Student: What surface does this minibinder cover on its target, the large ribosomal subunit protein eL18 from Methanosphaerula palustris?

The target sequence is: MTGRVKKTNPRLTSLITTLKDASRTGEVKIWRDIANRLEASTSAHAEVNISKINRYAAEGETILVPGKVLGSGMLNQSVRVAALNFSESAVSKIAKAQGTCMTIEELLANNPKGSRVRILR

The 77-residue starting binder is: DLMEEFRRLIDKFRYLLKKAGLSKEITAAAMVYAQEFETFEEKGYSEARLRISVSNLRELFENNREEFEEAEKKANQ

Co-folded model of the target and the binder:
């Protein structure tokens, strides 16, 4: 079936390794948790729509989706979202609400302690 | 021109990585944008994606200014 997830996607493999290293070095459990979620085979990667982000967004938090953000639904607030990927519709809606889209790699580089990060799946 | 700025930032990243090295975290983040730049050149891009990508790459340089300045110093030896 869906076999092994990591051999054919070098970006994902690099990200998982970097997250595990950061978790160990900095003793930051969230990065290990994200790495484990991304390492899981099958369709374990999150697929989160804009509507769910709108429902759970909290001021001052960065939402981390361990997977892809999809563009269905409404967004009526500024959000900061990190994910593996974003659909074009999701990018447009987040930008229109004056929010931020970033990669998980970027979030890790800029916020290595994982402060005020909320995982949404 | 944002595509020209994108190219300049990527070229700077690649140069510093090769000449001086950068942390694993910064390297991983910047490599995503390096690949995206090549995709934008080959297949095109939306205005929104370009604007966000360049803004995010600028922010990566700003948030890690000390490391990039040290790398520049090493590269100039």

Tutor: It covers a face made of helices, strands and loops. The binder's second helix lies against the target around Glu105, Glu106 and Ala109, while its third runs from target Glu88 past Cys101 to Asn110. All structures and effects here come from a model's prediction and rating of the interface, not from measurement.

Student: What does the first round, Arg14Lys + Lys18Glu in the binder, do?

Tutor: By the model, binding is about as likely as before. Both positions lie in the first helix and have no stable target contact with either side chain. Binder Ile52 gains contact with target Ala95, but the starting design stays.

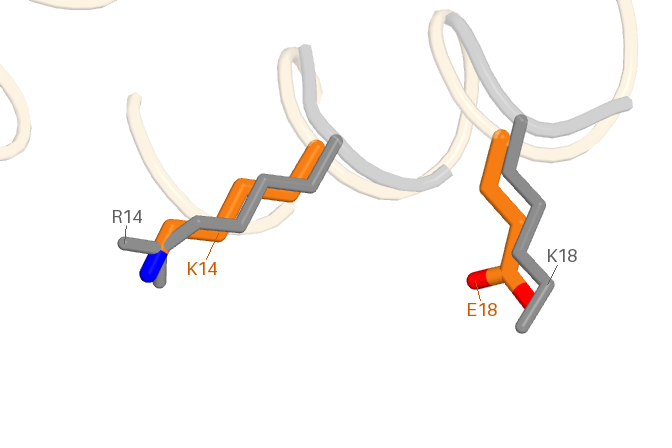
Arg14Lys + Lys18Glu, with old side chains gray and new ones orange; target residues, blue in close-ups, are too distant to draw here. Dashes in these pictures mark polar contacts in a single prediction; the text follows the consensus of the predictions, so the two can differ.

Student: What about Glu25Ala?

Tutor: That design is more likely to bind, by the model, and becomes the best design so far. In the second helix, the glutamate rests against target Thr18, Leu108 and Ala109, whereas alanine touches only Ala109. Removing a charge from this largely nonpolar patch may be worth more than the lost contacts.

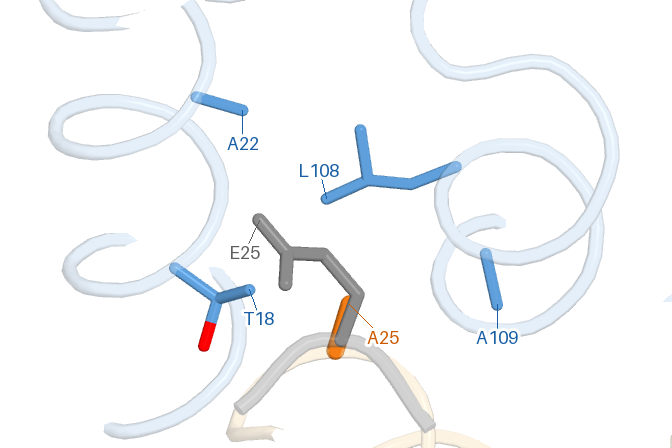
Glu25Ala beside target Thr18, Ala22, Leu108 and Ala109.

Student: And Phe6Met + Ala25Glu on top of that?

Tutor: Predicted binding becomes less likely, so both are dropped. Position 6, in the first helix, makes no lasting contact either way. Glu25 returns to its old patch, while binder Ala29 loses its packing against target Glu106, and binder Arg49 against target Glu88 and Val91. This fits a cost for glutamate, though this round alone cannot separate the mutations.

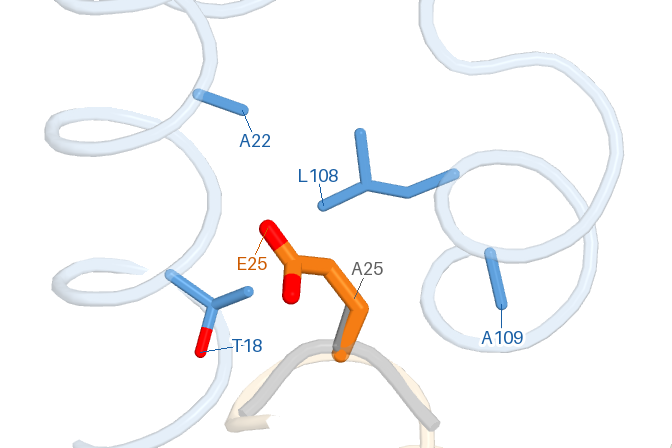
Ala25Glu with target Thr18, Ala22, Leu108 and Ala109.

Student: What happens with Ala28Arg + Arg49Tyr + Asn56Tyr?

Tutor: The model rates it far less likely to bind, and none is kept. Beforehand, binder Ala28 sits against target Glu105. In the third helix, Arg49 forms a salt bridge with target Glu88 and a hydrogen bond to the Phe86 backbone, while Asn56 hydrogen-bonds to target Glu106 and the Cys101 backbone. Afterwards, the binder cannot be placed reliably. Crowding or lost polar bonds could be responsible.

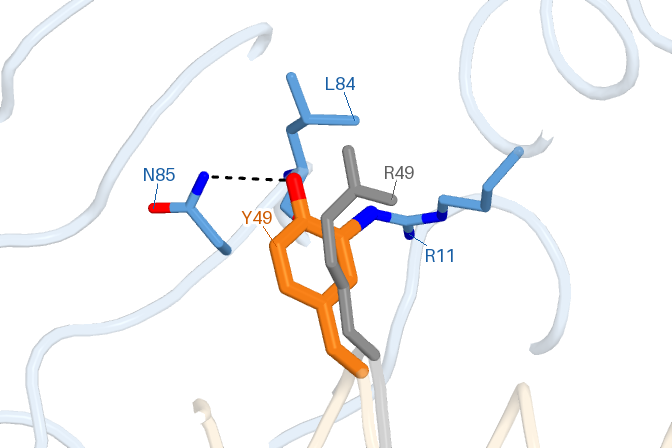
Arg49Tyr, with the old binder laid onto the new pose, near target Arg11, Leu84 and Asn85.

Student: How does Phe6Met + Ala25Ile fare?

Tutor: The predicted chance of binding hardly moves, so Phe6 and Ala25 remain. Isoleucine reaches target Thr18, Leu108 and Ala109, just as glutamate does, and binder Ala29 again loses target Glu106. Since the round restoring glutamate also includes Met6, the comparison suggests that position 25 tolerates bulk better than negative charge.

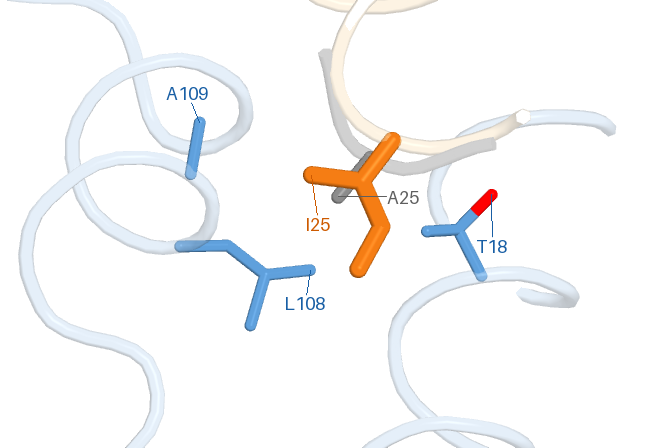
Ala25Ile with target Thr18, Leu108 and Ala109.

Student: What of Lys24Glu + Arg58Lys + Leu60Phe?

Tutor: Binding is much less likely in the model, so these are discarded. Binder Lys24, in the second helix, lies against target Thr18 and pairs with Asp21, which a glutamate might repel. In the third helix, Arg58 has no regular partner and Leu60 only grazes target Ala109 and Asn110. The mutant has no dependable placement, leaving the cause open.

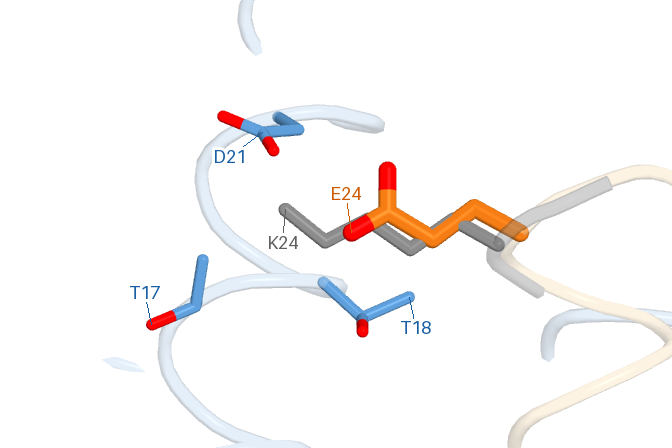
Lys24Glu near target Thr17, Thr18 and Asp21.

Student: And Ala28Lys alone?

Tutor: It leaves the design far less likely to bind, by the model, so alanine stays. Its contact with target Glu105 gives way to an uncertain binding arrangement. Lysine looks like a natural partner for glutamate, but there is probably too little room for a long side chain here.

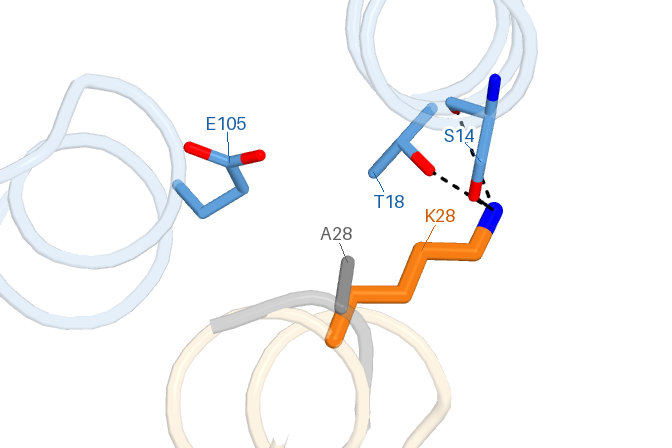
Ala28Lys with target Ser14, Thr18 and Glu105.

Student: What does Lys24Pro + Ile52Phe + Ser53Arg do?

Tutor: The model finds binding far more likely, and all three enter the best design so far. In the third helix, Ile52 touches only target Cys101, whereas phenylalanine spreads across Val91, Ile94, Ala95, Gly99, Thr100 and Cys101. Arg53 brushes target Cys101, where serine has no steady partner, and binder Tyr33 gains packing and a hydrogen bond with target Thr103. Pro24 only skims target Thr18 and gives up the Asp21 salt bridge, so that bridge appears dispensable. The ring covering a nonpolar patch is a plausible explanation, though this round does not isolate it.

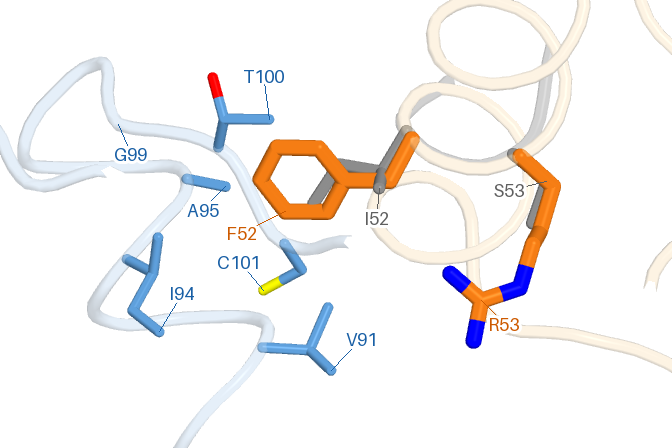
Ile52Phe + Ser53Arg with target Val91, Ile94, Ala95, Gly99, Thr100 and Cys101.

Student: How about Leu9Tyr + Leu17Lys?

Tutor: This version is more likely to bind, by the model, and both carry forward. Neither first-helix position holds a target contact before or after. Elsewhere, binder Arg53 gains a salt bridge with target Glu106 and a hydrogen bond to the Cys101 backbone. Binder Glu59 no longer sits near the like charge of target Glu106, while binder Tyr33 loses target Thr103. Any effect seems indirect.

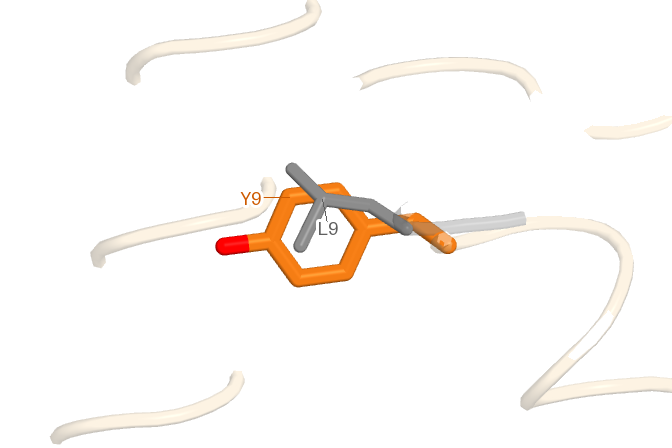
Leu9Tyr, with no target residue near enough to draw.

Student: What comes of Asp11Glu + Ala30Gly + Glu42Lys?

Tutor: Predicted binding is slightly more likely, making this the best design so far. These positions, in the first and second helices, stay out of regular contact. Binder Tyr33 regains target Thr103 and binder Asn56 meets target Met102, but binder Arg53 loses both new bonds and binder Asn63 its hydrogen bond to target Asn110. That mixed exchange does not clearly explain the small gain.

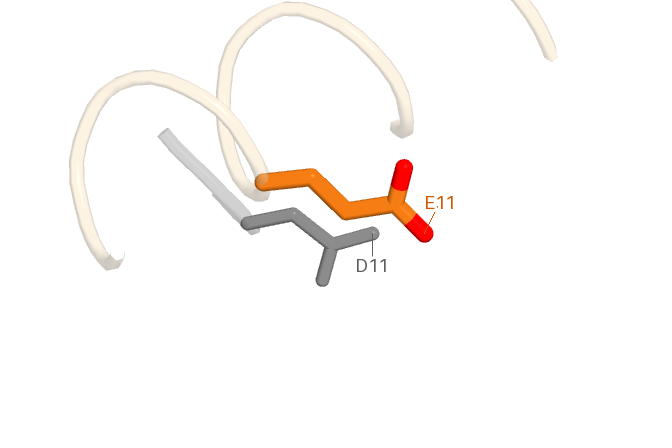
Asp11Glu, with no target residue within drawing range.

Student: And Arg51Lys?

Tutor: The design is about equally likely to bind, by the model, so Arg51 stays. Neither side chain at this third-helix position engages the target consistently, and the charge is preserved.

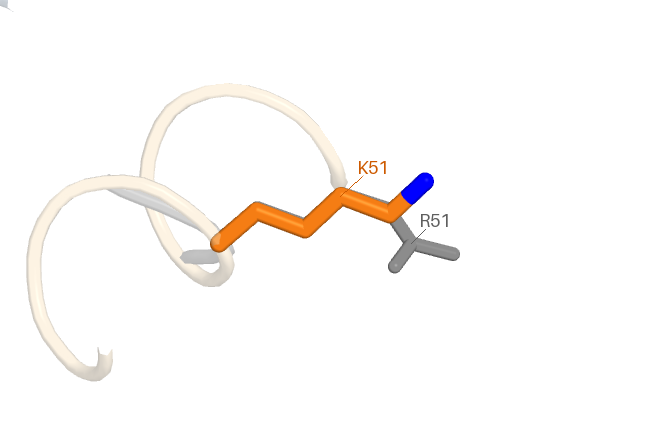
Arg51Lys, with no target residue close enough to show.

Student: What about Ala28Gln + Ala29Tyr + Asn56Arg?

Tutor: By the model, binding becomes far less likely, and the set is dropped. The two alanines lie against target Glu105, with Ala29 also touching Glu106. Binder Asn56 bonds to the target's Cys101 backbone and rests on Met102 and Glu106. No trustworthy complex emerges with the replacements. All are larger, so they may crowd a close fit.

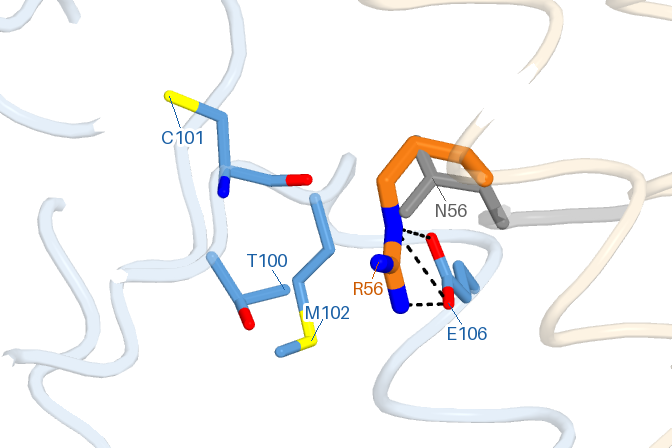
Asn56Arg with target Thr100, Cys101, Met102 and Glu106.

Student: How does Ala29Tyr + Asn56Ile + Asn63Ser turn out?

Tutor: It too is much less likely to bind in the model, and nothing is kept. With the binder's position uncertain, the new contacts are unknown. Isoleucine's side chain cannot hydrogen-bond to target Cys101, serine may not reach target Asn110 as Asn63 does, and tyrosine may be too large for position 29. Any of these could contribute.

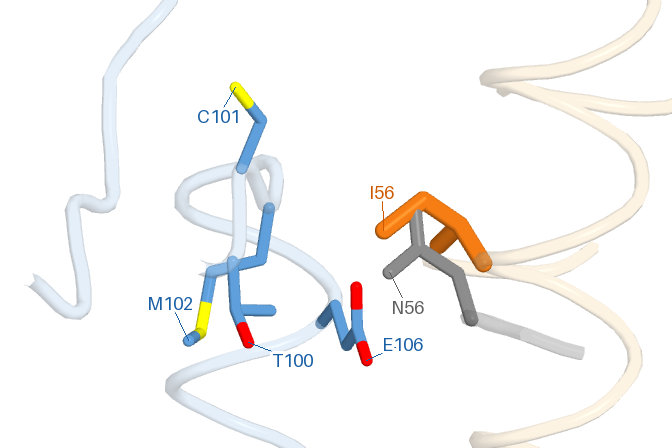
Asn56Ile beside target Thr100, Cys101, Met102 and Glu106.

Student: And Arg49Tyr + Asn64Phe?

Tutor: The pair makes predicted binding far less likely and is left behind. Tyrosine lacks the charge for Arg49's salt bridge with target Glu88, and phenylalanine cannot replace Asn64's hydrogen bond to target Asn110. The model finds no convincing placement, perhaps because the third helix loses two polar anchors. Neither mutation is tested alone.

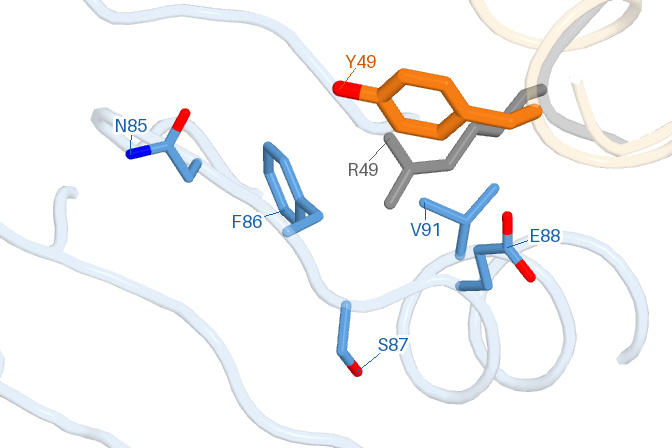
Arg49Tyr with target Asn85, Phe86, Ser87, Glu88 and Val91.

Student: What does Phe52Ile do?

Tutor: The design becomes less likely to bind, by the model, so phenylalanine stays. Isoleucine keeps only target Ala95 and Cys101 from the broad patch. Binder Tyr33 and Arg53 gain hydrogen bonds to the target backbone, while binder Asn56 loses target Met102. This single mutation isolates a benefit from the ring, probably through its wider nonpolar packing.

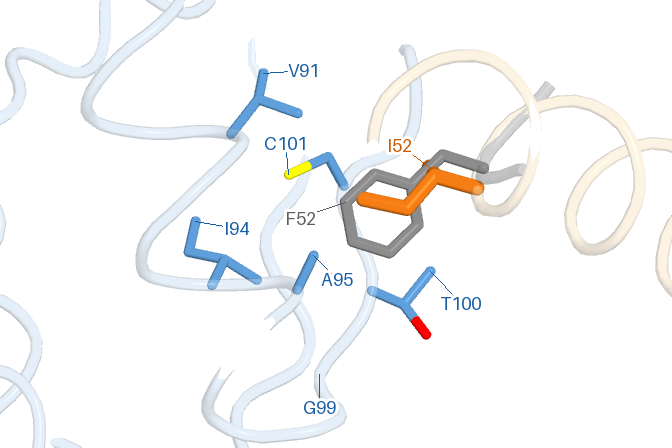
Phe52Ile with target Val91, Ile94, Ala95, Gly99, Thr100 and Cys101.

Student: What about Ala25Ile + Tyr33Arg + Phe52Ile?

Tutor: The model judges it far less likely to bind, and none carries forward. Ile52 touches only target Ala95. Position 25 shifts from target Leu108 and Ala109 to Thr18, Glu105 and Leu108. Arg33 trades tyrosine's packing and hydrogen bonds at target Thr103 and Glu106 for a Glu106 salt bridge and a bond to the Cys101 backbone. Despite some new contacts elsewhere, binder Ala28 and Val32 lose target Glu105, and Val32 also loses target Arg11, suggesting that the second helix sits less snugly.

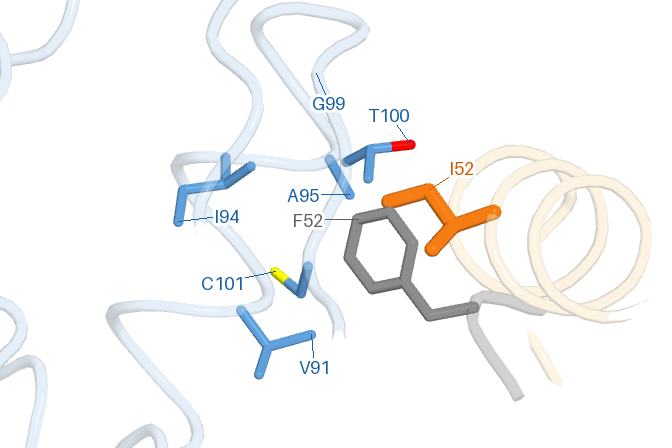
Phe52Ile beside target Val91, Ile94, Ala95, Gly99, Thr100 and Cys101.

Student: Which design is best overall?

Tutor: The one carrying Leu9Tyr + Asp11Glu + Leu17Lys + Lys24Pro + Glu25Ala + Ala30Gly + Glu42Lys + Ile52Phe + Ser53Arg. By the model, it is far more likely to bind than the starting design, and its interface is predicted with confidence.

Its sequence is: DLMEEFRRYIEKFRYLKKKAGLSPAITAAGMVYAQEFETFEKKGYSEARLRFRVSNLRELFENNREEFEEAEKKANQ

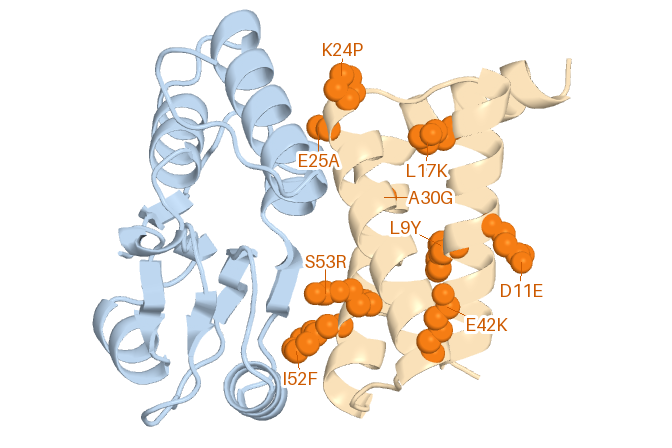
The whole final complex, with the target pale blue, the binder pale orange and side chains that differ from the start as orange spheres.

Student: So what does this target want from a binder?

Tutor: The predictions favor phenylalanine over isoleucine at binder position 52, covering the target patch from Val91 to Cys101, and an uncharged residue at 25, where alanine suffices. They favor a small residue at 28, against target Glu105, and possibly at 29.

Around these, they favor keeping the binder's polar anchors: Arg49 for target Glu88, Asn56 for the target's Cys101 backbone, Tyr33 for target Thr103 and Glu106, and Asn64 for target Asn110. That evidence is less direct, since each is changed only alongside other mutations. Avoid glutamate at 25, replacing several anchors together, and long side chains at 28, even when their charge complements the target's.